# A minibinder against a diguanylate cyclase

The target is a diguanylate cyclase from Gammaproteobacteria, possibly a single domain of it.

Target sequence: MGTDTIITLFRYKRWIDIETLQAIKRIDASANAEKRHLTLRLMNHIHVVDMIFRANITGQKHSYTALNTPETPSADELLITMTECTDWYIQHVNSMPPVGLAETIKFQFVDGGSGEMKAIDMLNHVLFHGTYHRGAVGWLLSESSVTPPKDVLTVFLRDHNHK

Starting binder, 82 residues: SMTEKEIIRENLEEMLREYEELLAELERREKETDDPEEKKRIRYRKRQVRRLIREIEKAIETGDVTAGLEIMLIHGGDMGFG

Folding the sequences together gives this model.
Amino acid sequence: MGTDTIITLFRYKRWIDIETLQAIKRIDASANAEKRHLTLRLMNHIHVVDMIFRANITGQKHSYTALNTPETPSADELLITMTECTDWYIQHVNSMPPVGLAETIKFQFVDGGSGEMKAIDMLNHVLFHGTYHRGAVGWLLSESSVTPPKDVLTVFLRDHNHK
Amino acid sequence: SMTEKEIIRENLEEMLREYEELLAELERREKETDDPEEKKRIRYRKRQVRRLIREIEKAIETGDVTAGLEIMLIHGGDMGFG
Repeated sequence: MGTDTIITLFRYKRWIDIETLQAIKRIDASANAEKRHLTLRLMNHIHVVDMIFRANITGQKHSYTALNTPETPSADELLITMTECTDWYIQHVNSMPPVGLAETIKFQFVDGGSGEMKAIDMLNHVLFHGTYHRGAVGWLLSESSVTPPKDVLTVFLRDHNHK
Repeated sequence: SMTEKEIIRENLEEMLREYEELLAELERREKETDDPEEKKRIRYRKRQVRRLIREIEKAIETGDVTAGLEIMLIHGGDMGFG
């Protein structure tokens, strides 16, 4: 898998994270308060993991001690922070030398366990992890009488990948 | 529903047992190793496991369905390797 494919997948993540957060804003906050809250908890969890792996991939320290935060950001706050973080990933991969994807990186998981993985495997984890939890968000949207966005890579490639 | 709450509680109780067993195993390994760097890594891991145990116990005590579902989705049998 080359850098151009990974950039396309992060552009997909950027697009569908936005679509999902916009759909969350359409959940009736009085009728479906608990489900709306859980969707924001899951989207924030995606973002926390995105930020943890951003630090791990670059050998930087981070201050996360858990896989979510006590405070739950609004959808508008997450629209800002998640798109900024995904834009960072796109720029980071775009600036990598070709051999950088095969580089082995040592890091520490939040629970203190040791990690040692190729950069490409860590990038794929970010992509698959986000997709996994958005599946649960999509179900919660449906249960809240909101049509979930079409979280489908081939829909993105056909209709939204115009670069 | 009462059935949904009961299912969540049972899952959280099982998770609690699993993490309490992990904590006991980490305590045993800490006593067995004479490598100071390994002791440090184990102590850090014990702190993170204890934090998660407290979150699980709180969700059980309060019956908070939303918190319970979040714990199950994020930590479903794993500490969550971010």

Binder helix 2 lies along target loop residues V110, D111 and G112 and reaches target T65. Helix 3 meets a target helix bearing L38, R41, L42 and H45, along with nearby L67 and N68. The binder's tail runs past target L67, F109 and D111.

Structures and binding effects alike are computed, not measured, and may be mistaken. Substitutions are always in the binder, and each trial is compared with the working design, the best so far.

## Helix 2 and the tail

Trial 1 is Y44W+F81L. Y44 hydrogen-bonds to the backbone of target V110 and rests against D111 and G112, while F81 touches target F109 and D111. The pair is predicted to be harmless but no better, and is not kept. W44 retains the hydrogen bond and shifts to target T65, and L81 meets target F53 and F109, so the exchanges may roughly balance.

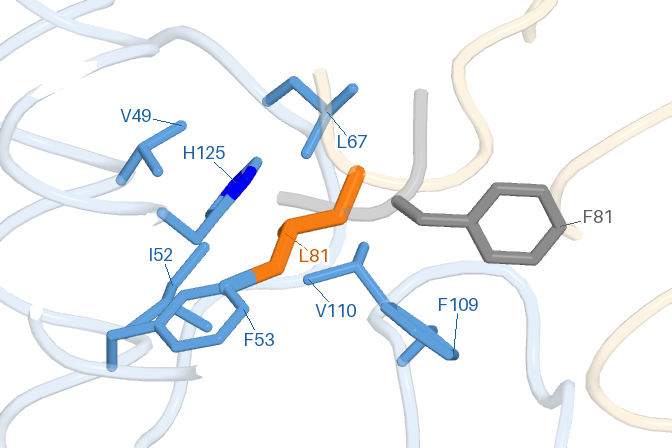
F81L near target F53, L67 and F109, with the old side chain gray, the new one orange and target residues blue. Dashes in these pictures mark polar contacts in a single prediction; only those that persist from model to model count as bonds in the text.

Trial 2 is Y44H+R45E+E70P. Y44 and R45 both touch target D111. E70 forms a salt bridge with target R41 and a hydrogen bond with N68. Predicted affinity is far lower, and no reliable pose emerges. Proline removes the acid and may distort helix 3, while E45 could repel target D111.

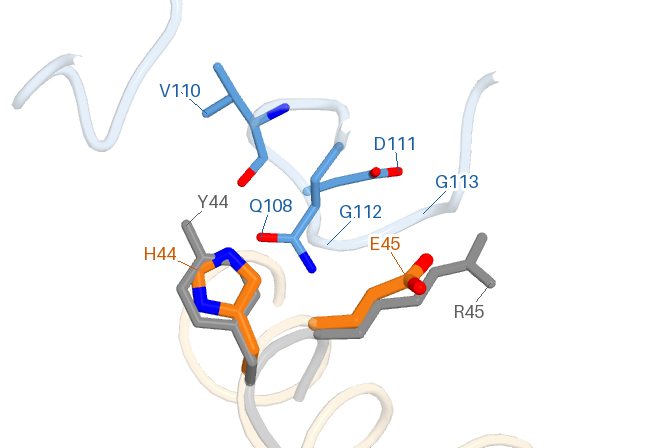
R45E and Y44H, laid onto the earlier design's pose, beside target V110, D111 and G112.

## Helix 3 and its flanks

Trial 3 is T66Y+E70V+G82L. E70 pairs with target R41, T66 grazes target E34, H37 and L38, and G82 sits loosely near target V49, F53 and H125. The variant comes out far behind in the prediction, with its placement uncertain. Valine cannot form the salt bridge, and the added bulk elsewhere may also cost something.

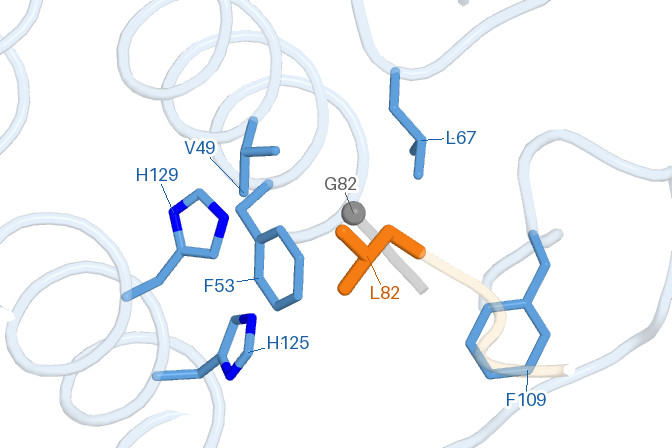
G82L among target V49, F53, L67 and H125.

Trial 4, E70Q+H75F+G82K, changes the same salt-bridging glutamate and terminal glycine, plus H75, which leans on target L67. It underperforms heavily in silico. With no trustworthy pose, one can only suspect that neutral glutamine is a weaker partner for target R41, or that lysine suits the partly hydrophobic surroundings poorly.

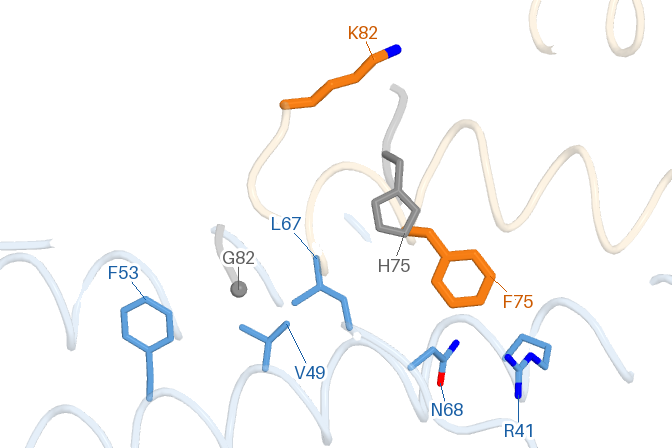
G82K and H75F, overlaid on the earlier design's pose, with target V49, F53, L67 and N68.

## Helix 2 along the target loops

Trial 5 is R41M+R51E+E70Y. Binder R41 only brushes target S114, R51 hydrogen-bonds to target T65, and E70 pairs with the target's own R41. The combination is predicted to be very harmful, and the binder finds no dependable position. Glutamate cannot donate arginine's hydrogen bonds and tyrosine lacks the negative charge, so either loss could contribute.

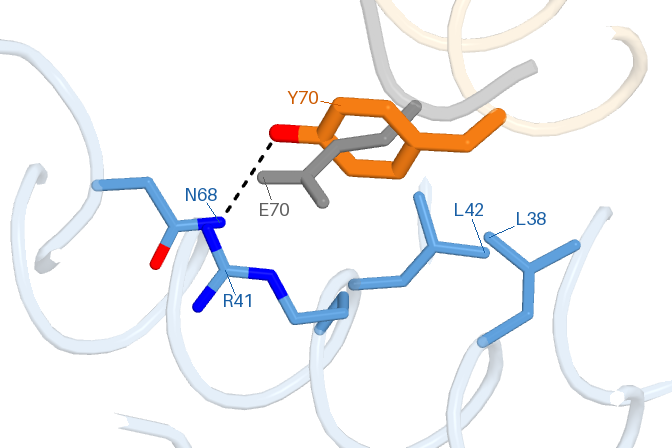
E70Y beside target L38, R41, L42 and N68.

Trial 6 is R41N+Q48Y. Binder R41 has its faint contact with target S114, and Q48 lies against target D111. Predicted affinity is far higher, and this becomes the working design. N41 hydrogen-bonds to the backbone of target G112, while Y48 covers target V110 as well as D111. A short amide and a broad ring plausibly fit this loop better than long, flexible side chains, though their contributions cannot be separated.

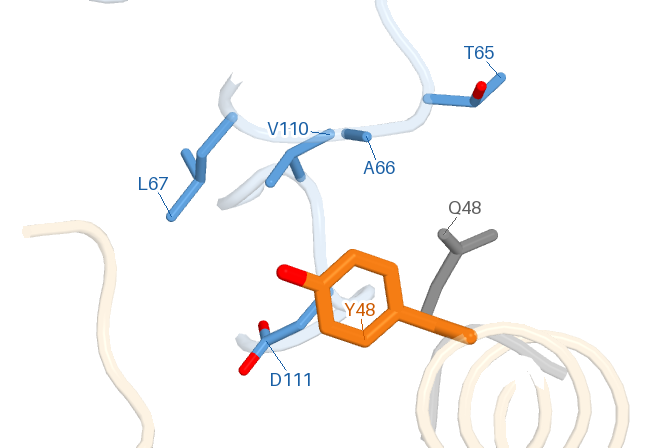
Q48Y near target T65, V110 and D111.

## Helix 3 and the tail

Trial 7, E70D+I74V, shortens two side chains. E70 engages target R41 and N68, and I74 nestles against target H45, L67 and N68. The variant falls far behind in the prediction. D70 keeps the salt bridge but loses the hydrogen bond to target N68, V74 retains only target H45, and binder L73 loses target A136. Reach seems to matter even when chemical character is conserved.

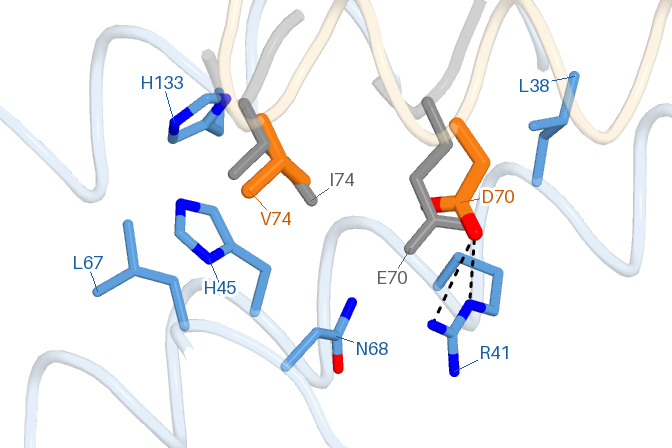
I74V and E70D facing target R41, H45, L67 and N68.

Trial 8 is T66R+G80L. In the working design, T66 rests on target L38 and G80 skims target L67. Predicted affinity is lower. R66 makes only glancing contact with target E34, K35 and L38, as does L80 with target F109. The larger residues apparently give up a small, snug contact without supplying another.

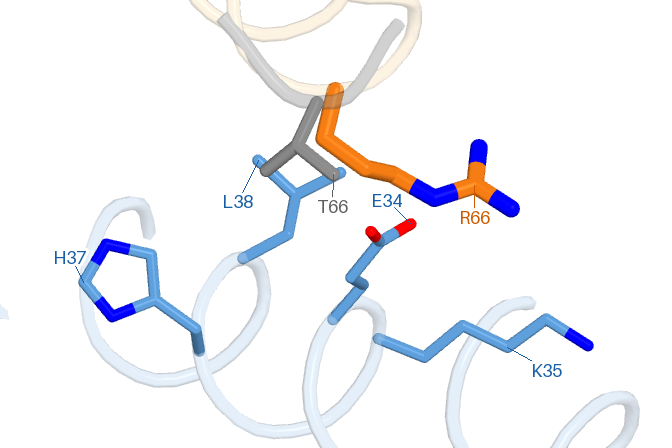
T66R next to target E34, K35, H37 and L38.

Trial 9 is E70T+F81M. E70 holds target R41 and N68, and F81 now sits against target F53, F109 and H125. This pair underperforms by a wide margin in silico. T70 scarcely reaches target L38, R41 and N68, and M81 only brushes target L67, F109 and D111. The missing salt bridge is a likely cause, perhaps compounded by looser packing of the tail.

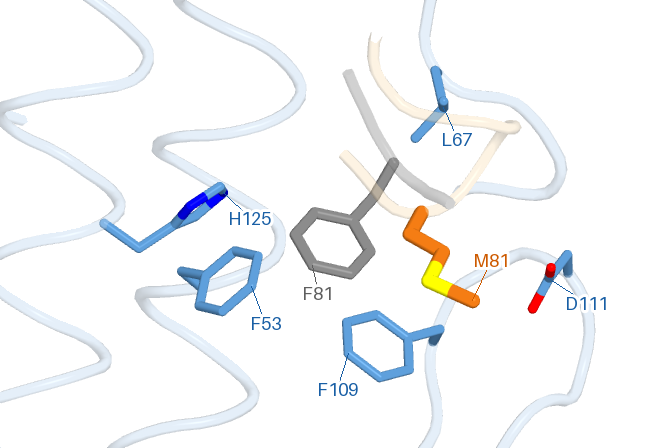
F81M among target F53, L67, F109, D111 and H125.

Trial 10 is G76P+F81G+G82E. G76 has no lasting target contact, F81 touches target F53, F109 and H125, and G82 lies loosely by target H45, L67, H129 and H133. The variant outperforms the working design in silico and replaces it. E82 lies against target V49 and L67 and hydrogen-bonds to H125, while binder M79 gains contact with target D111. G81 makes little contact, and P76 still makes no steady one. Removing the ring may leave room for the glutamate, and proline may stiffen the loop, but neither effect is isolated.

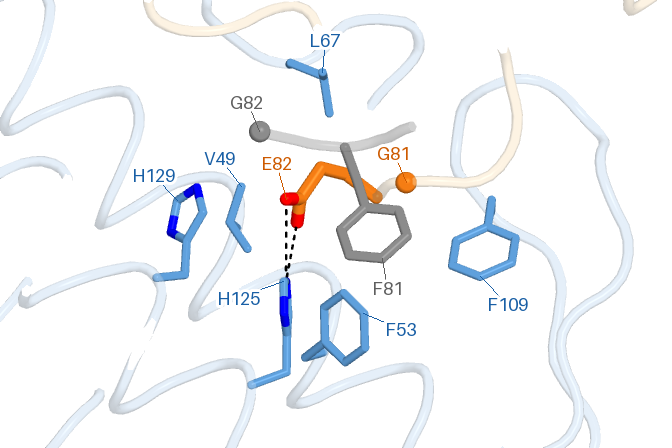
G82E and F81G near target V49, L67, F109 and H125, with the old binder laid onto the new pose.

## Across both interface helices

Trial 11 is R45Y+I74H+H75L. R45 now touches target G112, I74 meets target H45 and L67, and H75 also rests on that leucine. Predicted affinity is much lower, with no credible pose to explain it. A polar ring may be a poor substitute for the hydrophobic packing of I74.

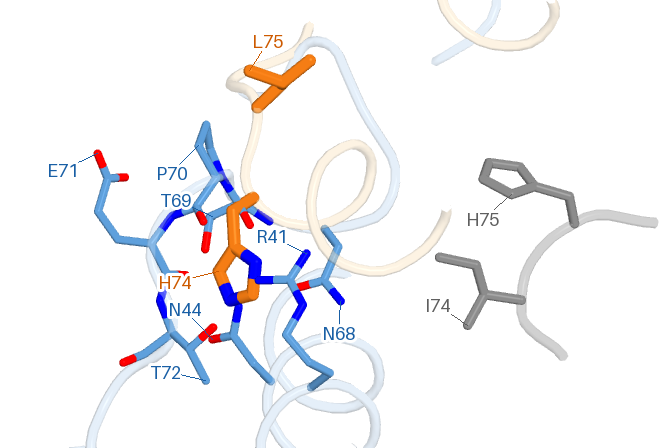
I74H and H75L, placed on the earlier design's pose, near target R41, N44 and N68.

Trial 12 is N41Y+H75I+M79N. N41 bonds to the backbone of target G112, H75 contacts target L67, and M79 contacts target D111. Together the substitutions are predicted to be very harmful, and the bound arrangement is unresolved. Each replaces a contacting residue with a different shape, so any could be responsible.

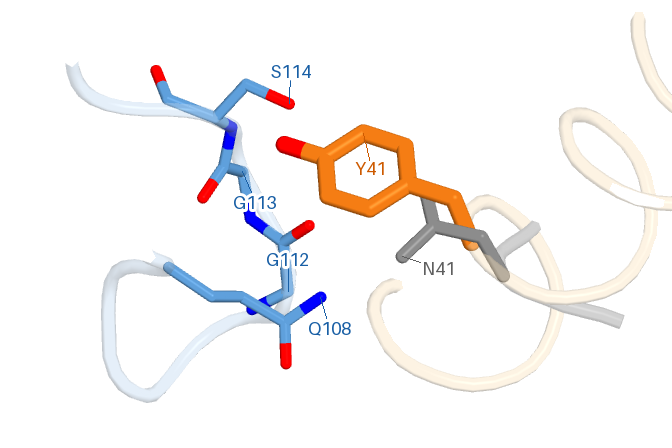
N41Y, set on the earlier design's pose, by target Q108, G112, G113 and S114.

Trial 13 is N41H+L69F+I74N. N41 bonds to target G112, L69 touches target L38, and I74 spans target H45 and L67. The variant comes out far behind in the prediction. H41 keeps the backbone bond and F69 stays on target L38, but N74 loses target L67. Binder E82 also trades target V49 and H125 for H45 and H129. The polar residue at 74 is the likeliest culprit, although the altered tail contacts may contribute.

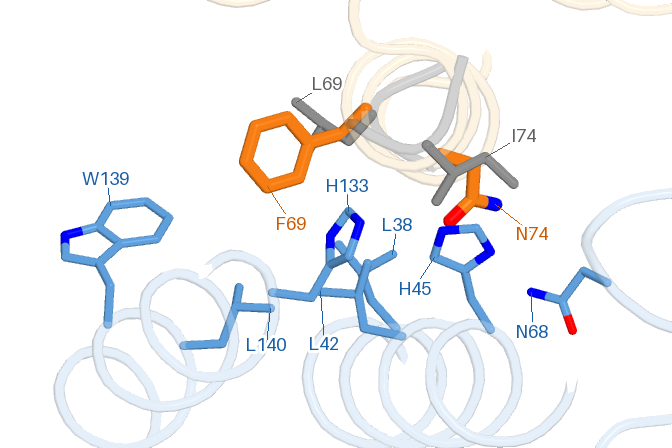
I74N and L69F with target L38, L42, H45 and N68.

Trial 14 is Y44W+E70Q. Y44 lies along target V110, D111 and G112, and E70 links target R41 and N68. The pair underperforms sharply in silico. W44 again touches target T65 and bonds to the V110 backbone. Q70 hydrogen-bonds to target R41 and touches L38, but loses the salt bridge and the N68 bond, while binder E82 loses target V49, L67 and H125. Since Y44W is tolerated alongside F81L in trial 1, the lost charge is the stronger suspect.

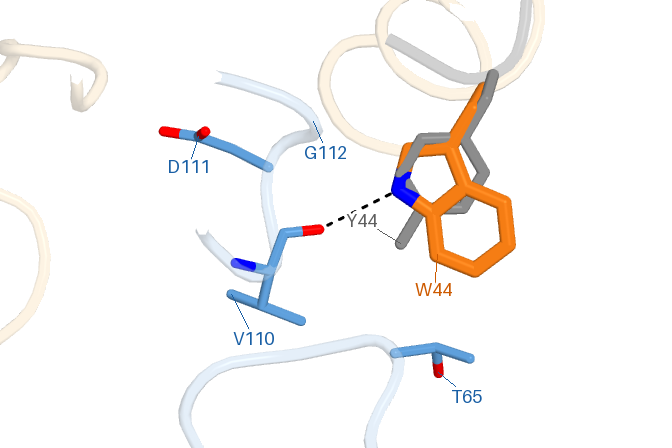
Y44W beside target T65, V110, D111 and G112.

Trial 15 is Y48R+R51E+I74K. Y48 covers target T65, V110 and D111, R51 bonds to the target T65 backbone, and I74 contacts target H45 and L67. Predicted affinity is far lower, and no pose can be trusted. Losing an aromatic surface, a hydrogen-bond donor and a hydrophobic contact together probably loosens both helices' hold.

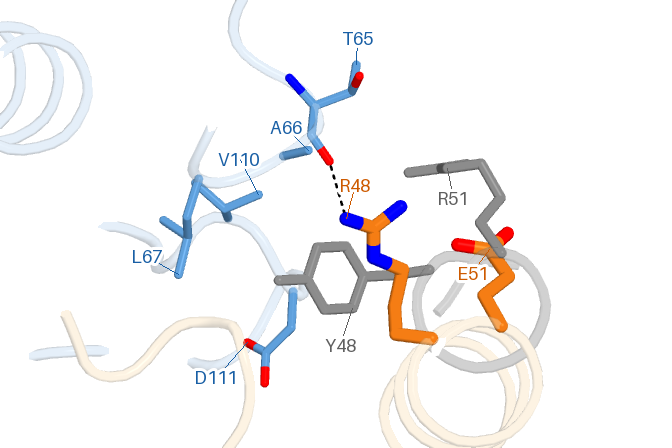
Y48R and R51E, superimposed on the earlier design's pose, near target T65, V110 and D111.

## The whole interface

The best design comes from trial 10 and carries R41N+Q48Y+G76P+F81G+G82E. Its predicted affinity is far higher than the starting binder's, and its interface is modelled with confidence.

Final sequence: SMTEKEIIRENLEEMLREYEELLAELERREKETDDPEEKKNIRYRKRYVRRLIREIEKAIETGDVTAGLEIMLIHPGDMGGE

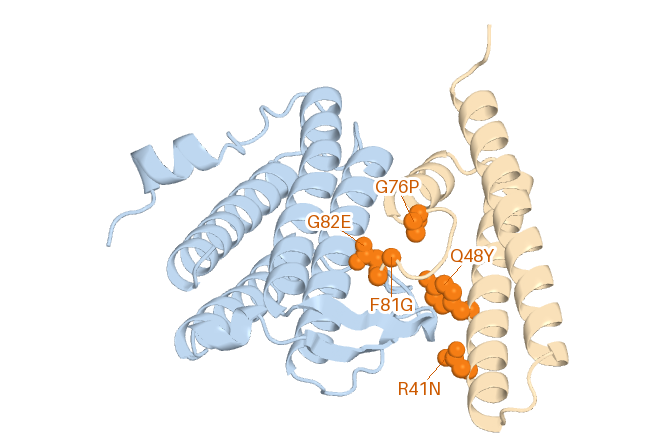
The final complex, with the target pale blue, the binder pale orange and side chains that differ from the start as orange spheres.

On helix 2, the predictions favor hydrogen bonds to the target backbone, from N41 to target G112, Y44 to target V110 and R51 to target T65. They also favor an aromatic ring at 48, lying over target V110 and D111.

On helix 3, they favor glutamate at 70, which has both the charge for target R41 and the length for target N68. Hydrophobic residues surround it, with L69 on target L38, L73 on target L42 and A136, and I74 on target H45 and L67. In the tail, the favored combination keeps H75 and M79 and has proline at 76, glycine at 81 and a glutamate at 82 that reaches target H125.

The predictions argue against shortening or neutralizing E70, making I74 smaller or polar, placing acids at 45 or 51, and adding bulk at 66 and 80. Every variant altering E70 or I74 falls far behind in the prediction, but each also carries other substitutions, so these preferences remain inferences.